User: How does an antibody hold on to a helical surface where greasy valines, isoleucines and alanines sit right beside charged arginines, lysines and glutamates? Greasy side chains need burying, while the charged ones need partners. The target is a DUF507 domain-containing protein from Candidatus Paceibacterota, and the binder is an antibody Fv with a heavy and a light chain.
Target sequence: MNTNSDYQQVLDTFKEHLLASGVPEQETGFILGRILRKIVEEVAEHIKNTVGEDVINTQQAEIARLFQEKAGQTIDSYRMQVVEKLLAEYEAA
Starting design, heavy then light: VH: EVQLQESGTELVKPGASVKISCKASGYNSFLSEIHWVKQRPEQGLEWIGYIFPDFGDIKYNEKFKVKATLTADQSSSTAYMQLNSLTSEDSAVYFCKRVNILKKYKEYWGQGTTLTVSS VL: DIELTQSPSSLSASLGGKVTITCKASQDISNYLGWYQHKPGKGPRLLIHYASTLQPGIPSRFRGSGSGRDYSFSISNLEGGDIATYYCLQHYSSYTFGGGTKLEIK

In silico complex, binder last:
């Protein structure tokens, strides 16, 4: 499963959308960079809240498994949900 | 206690490649960004790039995009920077910096790796 | 590429005194600027992020200010342990260090 490829392709498609909408290329990089930071922070916080800070600090190898058990989905699937949510929020603004 | 251990001092010939390592101990590497910084005495600090292994995100300073390749092995909590086609301009001290998203972006720095490229 | 012009390149000051270092960006960087201390034989240390926010454990005698393109960093009540080179860093677009300021205390 090549979920990082899917993630990157969604971001590349969104960049092409911004360029086609007349956004200057330097601004597309800044917009994407800020959105990416929000994605990382939202996913990281949810992982912490789902598996607990103790697991984060002491059981690194178990994080993905415990997240899937408790959240009912993989980290990659959740990340894609966050990507889609934040891109939709940007477009609605 | 967090410690970042960089690979030791390197003496290499022009045209060769070198791979510098940055290993974390006592520190959870999950959700960490690893940045690399070049220091030359008369030119100060230059940012080379970062890798965020958990998200597959890699960014380079355009100046270093051909010179440097960033990789990571999360199972060993080790990040790597390969420098190619070495010249005397690559002689410098190279620092790694680790930043964890969940630790409020607290920064941990290595002691530096001295690279000397000599003919 | 965003350039940072850091001034002065070197300073000499007395114990207990105050120094001010400036950093001017080639464009508006919206406070995405940090200040670092660097001593020989050690990695750099972040003192201030987002132009004016002190990192945990950094004394309030270190201070950052500014906005837009123009940023300042000051150290009050100088101590011998403040002998170092100081750098600004922008992270608005990519990452760029200023040229650095060597501080000596006499």
């Amino acid at each position: 499963m090549n979920t990082n490829s899917d993630y990157q392709q969604v971001l590349d498609t969104f960049k092409e959308h911004l360029l086609a909408s007349g956004v200057p290329e330097q601004e597309t990089g800044f917009i994407l960079g800020r959105i990416l930071r929000k994605i990382v922070e939202e996913v990281a916080e949810h992982i912490k809240n789902t598996v607990g800070e103790d697991v984060i600090n002491t059981q690194q190898a178990e994080i993905a498994r415990l997240f899937q058990e408790k959240a009912g989905q993989t980290i990659d699937s959740y990340r894609m949900q966050v990507v889609e949510k934040l891109l939709a929020e940007y477009e609605a603004a | 206690e967090v410690q970042l251990q960089e690979s030791g001092t390197e003496l290499v010939k022009p045209g060769a490649s070198v791979k510098i390592s940055c290993k974390a101990s006592g520190y959870n590497s999950f959700l960490s960004e690893i940045h690399w910084v070049k220091q030359r005495p008369e030119q100060g600090l230059e940012w080379i790039g970062y890798i965020f292994p958990d998200f597959g995100d890699i960014k380079y300073n355009e100046k270093f995009k051909v010179k440097a390749t960033l990789t990571a092995d999360q199972s060993s909590s080790t990040a790597y920077m390969q420098l190619n086609s070495l010249t005397s301009e690559d002689s410098a001290v190279y620092f790694c910096k680790r930043v964890n998203i969940l630790k409020k972006y607290k920064e941990y720095w290595g002691q530096g790796t001295t690279l000397t490229v000599s003919s | 590429d965003i350039e940072l012009t850091q001034s002065p390149s070197s300073l000499s000051a007395s114990l207990g005194g105050k120094v001010t270092i400036t950093c001017k960006a080639s464009q508006d960087i919206s406070n995405y600027l940090g200040w670092y201390q660097h001593k020989p034989g050690k990695g750099p240390r972040l003192l201030i992020h987002y132009a004016s926010t002190l990192q945990p454990g950094i004394p309030s005698r270190f201070r950052g200010s500014g906005s837009g393109r123009d940023y300042s960093f000051s150290i009050s009540n100088l101590e011998g342990g403040d002998i170092a080179t100081y750098y600004c860093l922008q992270h608005y677009s990519s990452y760029t260090f200023g040229g650095g300021t060597k501080l000596e205390i006499k």

Expert: Every structure and every change in binding discussed here is computed; none has been measured. Residues are numbered sequentially along each chain, not by an antibody scheme. In the starting model the heavy chain does most of the work. Its three CDRs cover target V40, V43, A44 and I56, and also reach R37 and E41. The light chain adds contacts near target F30 and R34.

User: Start with heavy F55 in CDR-H2, which packs against target V40, V43 and R79. Does F to L at position 55 leave predicted binding unchanged?

Expert: No, predicted binding goes down, and by a lot. The current lead stays as it was. The new leucine can't be placed reliably, so there are no new contacts to read. A likely reason is size: leucine is smaller than phenylalanine and has no aromatic ring, so it probably covers less of this greasy patch.

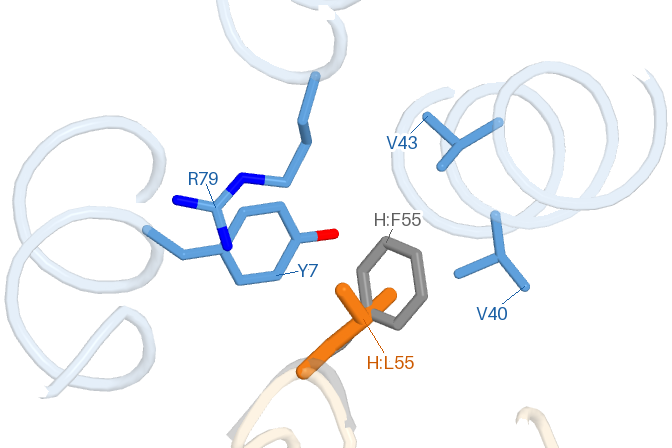
Heavy F55 (gray) and its replacement L55 (orange) near target Y7, V40, V43 and R79 (blue). Dashes in these pictures mark polar contacts in a single prediction; a bond that most other predictions lack is treated as absent in the text.

User: Heavy E33 in CDR-H1 forms a salt bridge with target R37. Does the E to M mutant at position 33 outperform the current lead at predicted binding?

Expert: No, it is predicted to underperform, so E33 stays. The model doesn't settle on a position for the methionine. Charge is the probable cause: methionine is neutral and can't form a salt bridge with R37.

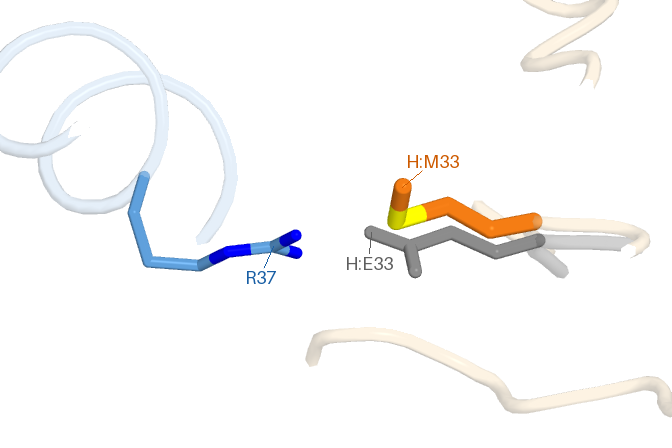
Heavy E33 and its replacement M33 beside target R37, with the mutant laid onto the earlier pose.

User: Heavy L102 in CDR-H3 packs on target A44, K48 and I56. What does L to K at position 102 do to predicted binding?

Expert: The effect is strongly unfavourable: predicted binding suffers badly, and the lead keeps L102. Where the lysine goes is unclear in the model. The change puts a positive charge where a greasy side chain was, close to the target's own K48, and that probably costs both packing and charge compatibility.

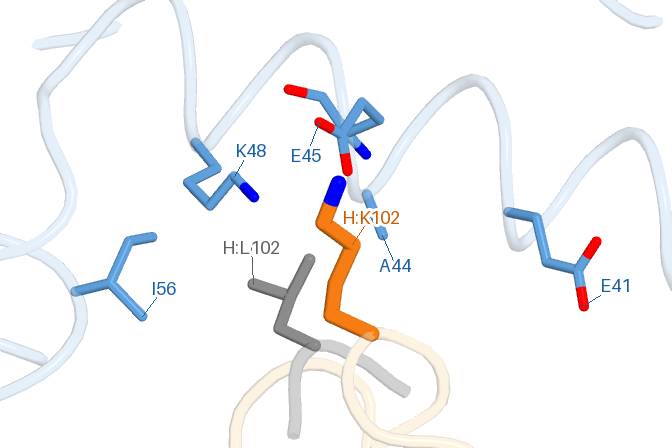
Heavy L102 and its replacement K102 near target E41, A44, E45, K48 and I56, with the mutant laid onto the earlier pose.

User: Heavy Y105, also in CDR-H3, hydrogen-bonds to target E41. Does Y to F at position 105 weaken the predicted interaction?

Expert: Yes, it weakens it greatly in the predictions, and Y105 is kept. The phenylalanine has no trustworthy placement. The two side chains differ only by a hydroxyl group, so the likely loss is the hydrogen bond to E41.

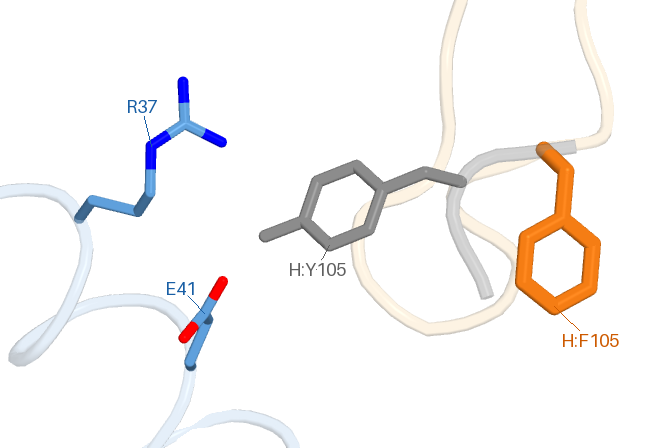
Heavy Y105 and its replacement F105 near target R37 and E41.

User: Heavy I101 in CDR-H3 packs on target V40 and E41. Does I to L at position 101 leave predicted binding unchanged?

Expert: No, it goes down sharply in the predictions, and I101 stays in the lead. The leucine's position is too uncertain to interpret. Both residues are greasy and equal in size, differing only in where they branch. Shape may matter here, but the contacts don't explain so large a drop.

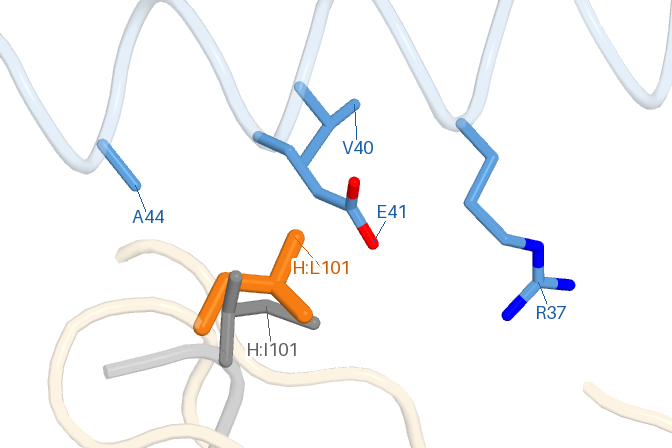
Heavy I101 and its replacement L101 near target R37, V40, E41 and A44.

User: In CDR-H1, the side chain of heavy N28 hydrogen-bonds to the backbone of target I56 and also packs on Q60. Would the N to I mutant at position 28 outperform the current lead?

Expert: No, the prediction is that it underperforms, and N28 remains. The isoleucine isn't confidently placed. Its side chain can't hydrogen-bond, so the link to the I56 backbone is probably what is missed.

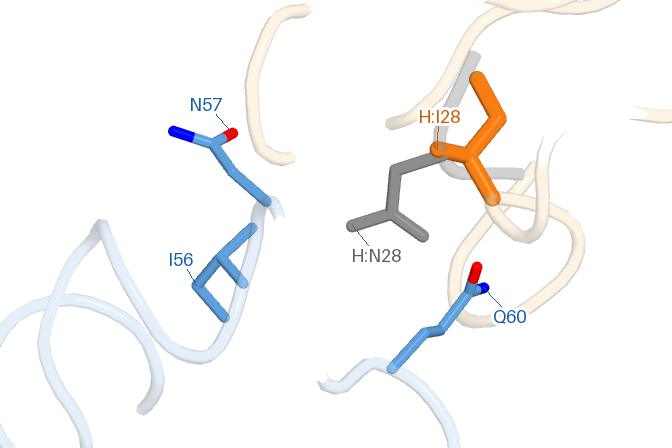
Heavy N28 and its replacement I28 near target I56, N57 and Q60.

User: Heavy F52 in CDR-H2 packs on target V40. How would you characterise F to T at position 52?

Expert: Unfavourable: predicted binding suffers, and F52 is kept. The model gives no dependable position for the threonine. Being smaller and partly polar, it is probably a poorer partner for a valine.

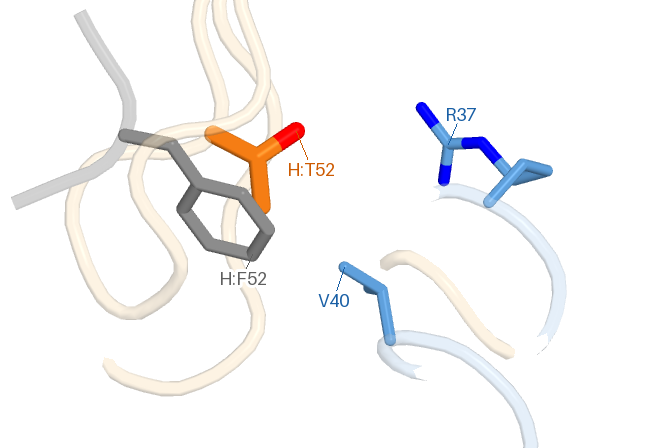
Heavy F52 and its replacement T52 near target R37 and V40.

User: Back to heavy L102, with its packing on target A44, K48 and I56. Does L to F at position 102 weaken the predicted interaction?

Expert: Yes, the interaction is predicted to weaken, and L102 stays. The phenylalanine's placement is unresolved. This change keeps the greasy character, so polarity isn't the issue; the ring may simply be too bulky for the space leucine fills.

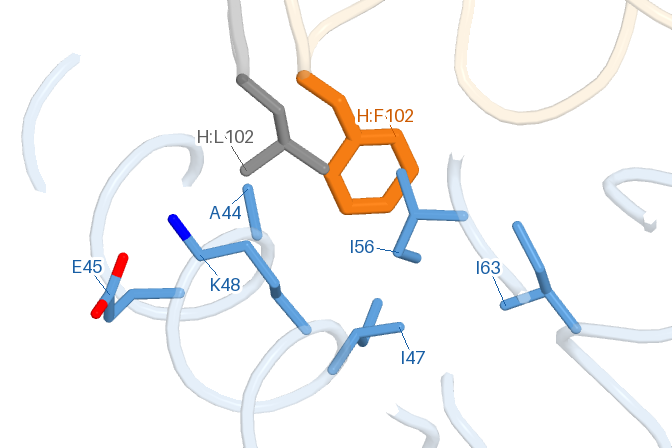
Heavy L102 and its replacement F102 near target A44, E45, I47, K48, I56 and I63.

User: Now the light chain. S93 in CDR-L3 has no steady contact with the target. Does S to G at position 93 leave predicted binding unchanged?

Expert: No, predicted binding goes up, and the mutant becomes the current lead, carrying G93 forward. The glycine makes only slight contact with target G29, F30, G33 and R34. More changes around it: light Y92 now packs on target R34 instead of F30, the backbone of light D1 hydrogen-bonds to target Q26, and heavy D57 forms a salt bridge with target R79. Losing a side chain may let the loop sit a little differently, though that is an inference.

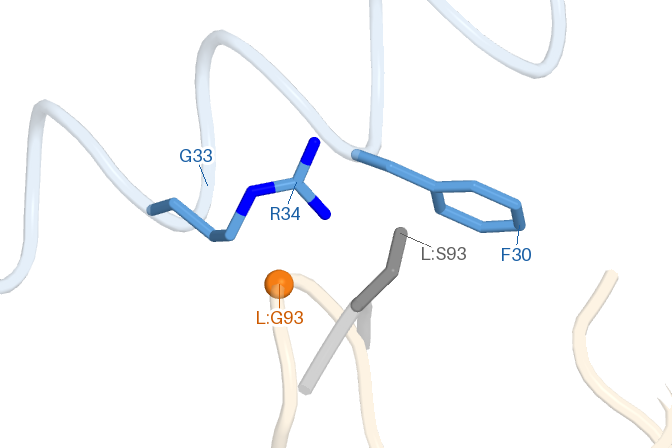
Light S93 and its replacement G93 near target F30, G33 and R34, with the old binder laid onto the new pose.

User: Next door, light S94 packs on target F30. Does the S to L mutant at position 94 outperform the current lead?

Expert: No, it is predicted to underperform by a wide margin, so S94 stays. The leucine can't be located with confidence. Leucine would suit a phenylalanine in greasiness, so bulk is the likelier problem: serine is much smaller.

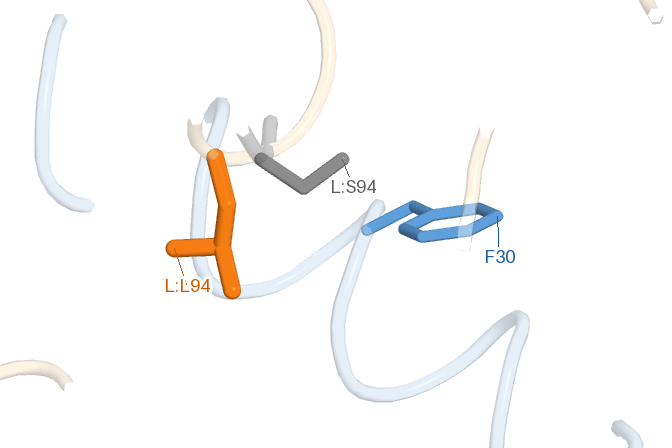
Light S94 and its replacement L94 beside target F30, with the mutant laid onto the earlier pose.

User: Light Y92 now packs on target R34. What does Y to L at position 92 do?

Expert: It is very unfavourable in the predictions, and the lead keeps Y92. The leucine still packs on R34, so the contact survives in name. A probable difference is quality: an aromatic ring can interact favourably with arginine's positive charge, and leucine has no ring.

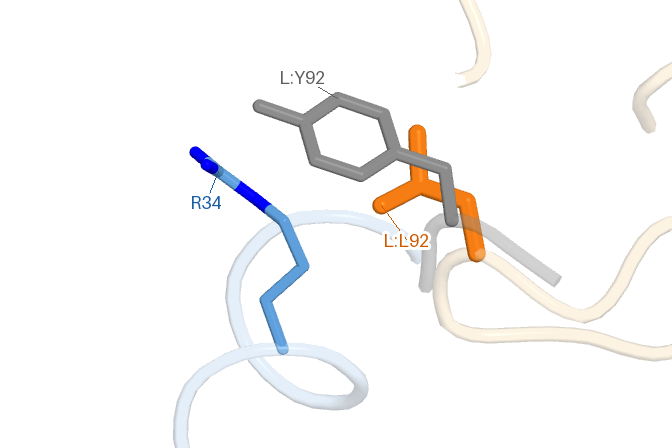
Light Y92 and its replacement L92 beside target R34.

User: Heavy Y50 in CDR-H2 makes only a glancing contact with target R37. Does Y to S at position 50 weaken the predicted interaction?

Expert: Yes, and severely. Y50 stays. The serine has no lasting contact with the target, and other heavy-chain contacts vanish: the hydrogen bond from S29 to Q60, the salt bridge from D57 to R79, and the packing of I101 on A44. The tyrosine may matter mostly as bulk that supports its neighbours, since its own contact is so slight.

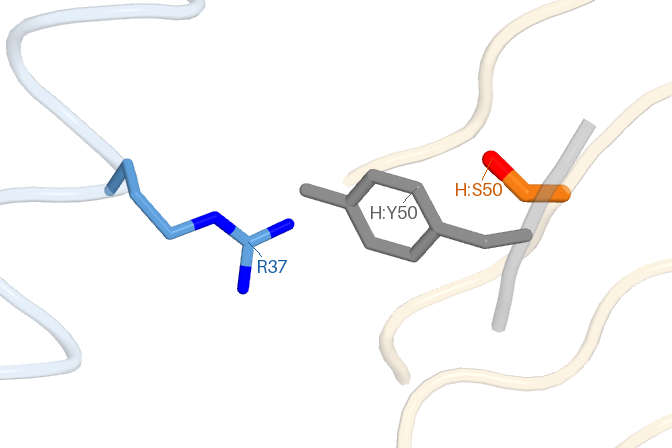
Heavy Y50 and its replacement S50 near target R37.

User: Heavy F30 in CDR-H1 packs on target I47, Q60 and I63. Does F to M at position 30 leave predicted binding unchanged?

Expert: No, it falls a long way in the predictions, and F30 is retained. The whole pose shifts. The methionine packs on target A64 instead, while heavy Y27 picks up Q60 and heavy L102 picks up I47 and I56. Lost are the hydrogen bonds from heavy N28 to the I56 backbone and from S29 to Q60, along with the packing of L31 on A44. Methionine is greasy too, but without a ring it probably fills this spot less well.

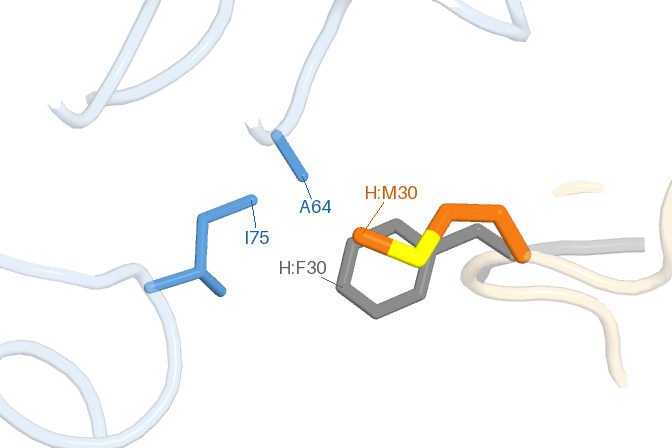
Heavy F30 and its replacement M30 near target A64 and I75, with the old binder laid onto the new pose.

User: Heavy F52 still packs on target V40. Does the F to L mutant at position 52 outperform the current lead?

Expert: Yes, it is predicted to outperform it, and L52 joins G93 in the new lead. The leucine keeps the packing on V40, while the backbone hydrogen bond from light D1 to Q26 disappears. Leucine is greasy, unlike the partly polar threonine, and more compact than phenylalanine, which may be the right balance against a valine.

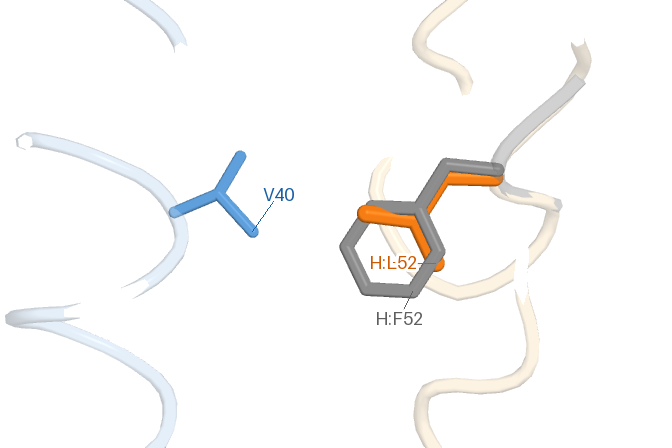
Heavy F52 and its replacement L52 beside target V40.

User: Heavy S29 in CDR-H1 lightly touches target Q60 in this lead. How would you characterise S to G at position 29?

Expert: Neutral: predicted binding is about the same, so the lead is left unchanged, with S29. The glycine makes the same light touch on Q60. The serine side chain apparently contributes little here.

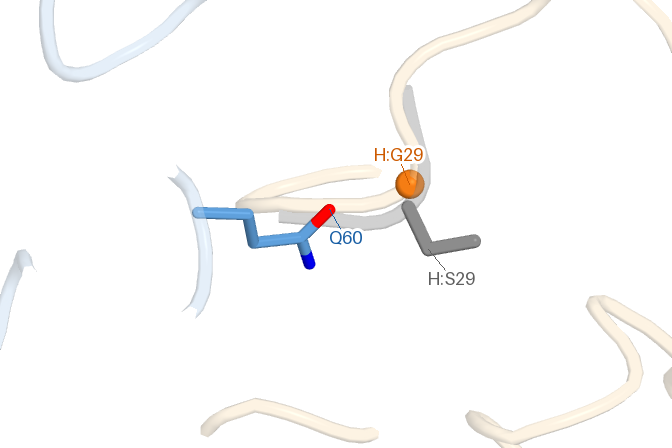
Heavy S29 and its replacement G29 beside target Q60.

User: Heavy I101 packs on target V40, E41 and A44 in this lead. Does I to F at position 101 weaken the predicted interaction?

Expert: No, the interaction is predicted to tighten, and F101 joins L52 and G93 in the lead. The phenylalanine packs on R37, V40 and E41, giving up A44. Elsewhere on the heavy chain, the N28 side chain gains a hydrogen bond to the T58 backbone, F30 packs on I75, and the D54 backbone hydrogen-bonds to N4. In exchange, F30 loses I47, L102 loses K48, and D57 loses its salt bridge with R79. The larger aromatic side chain probably helps by reaching R37 while still covering V40.

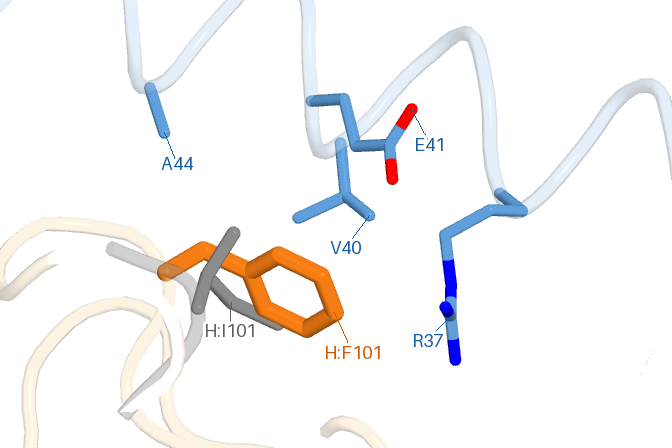
Heavy I101 and its replacement F101 near target R37, V40, E41 and A44.

User: Heavy F30 now packs on target Q60, I63 and I75. Does F to Y at position 30 leave predicted binding unchanged?

Expert: No, it goes down steeply in the predictions, and F30 stays. The tyrosine keeps I75 but loses Q60 and I63. Hydrogen bonds also go from the N28 side chain to the T58 backbone, and from the backbones of D54 and F55 to N4 and Q8. The ring is still there, so the added polar hydroxyl is the likely misfit beside these isoleucines.

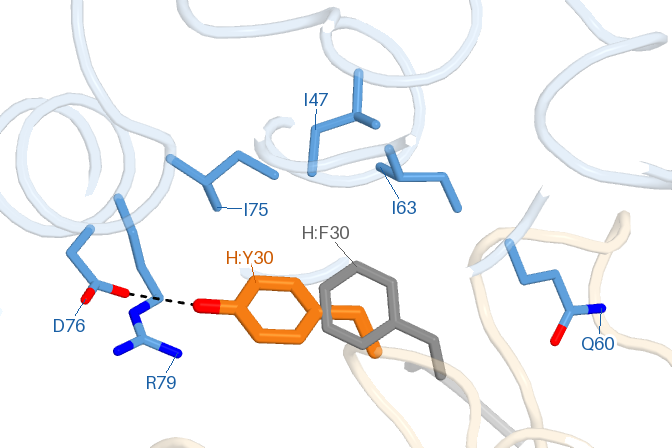
Heavy F30 and its replacement Y30 near target I47, Q60, I63, I75, D76 and R79.

User: Which design is the overall best, then?

Expert: It is the lead with three changes from the start: F to L at heavy 52, I to F at heavy 101, and S to G at light 93. It is predicted to bind far better than the starting design, and its modelled interface is confident.
Final design, heavy then light: VH: EVQLQESGTELVKPGASVKISCKASGYNSFLSEIHWVKQRPEQGLEWIGYILPDFGDIKYNEKFKVKATLTADQSSSTAYMQLNSLTSEDSAVYFCKRVNFLKKYKEYWGQGTTLTVSS VL: DIELTQSPSSLSASLGGKVTITCKASQDISNYLGWYQHKPGKGPRLLIHYASTLQPGIPSRFRGSGSGRDYSFSISNLEGGDIATYYCLQHYGSYTFGGGTKLEIK

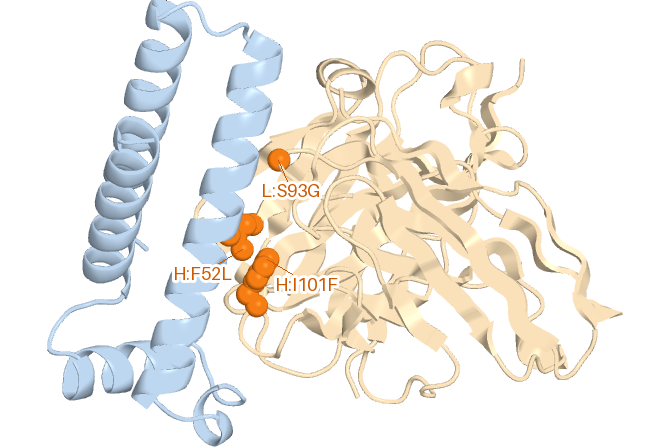
The whole final complex, target in pale blue and binder in pale orange, with the side chains that differ from the start as orange spheres.

User: So what does this target want from a binder?

Expert: The predictions favor a greasy heavy-chain core with a few well-placed polar partners. Keep phenylalanine at heavy 55, over V40, V43 and R79, and at heavy 30, by Q60, I63 and I75, where neither methionine nor tyrosine substitutes well. Heavy 102 wants leucine against A44 and I56: lysine does very badly and phenylalanine also loses. At heavy 52, facing V40, leucine is preferred to phenylalanine, and threonine fared worse than phenylalanine. At heavy 101, phenylalanine is favored over isoleucine, while leucine did poorly, though it was tried only in the starting design.

Around that core, keep an acid at heavy 33 for R37, the tyrosine hydroxyl at heavy 105 for E41, and a side chain that can hydrogen-bond at heavy 28 for the backbone near I56. Heavy Y50 deserves keeping despite its slight contact. Heavy 29 tolerates serine or glycine.

On the light chain, keep tyrosine at 92 for R34 and small residues at 93 and 94, near F30. What to avoid is bulk at light 94, positive charge at heavy 102, and trading away side chains that pair with R37 or E41. Greasiness alone is not enough: several greasy-for-greasy changes are predicted to cost a great deal, and not all of those losses are explained by the contacts.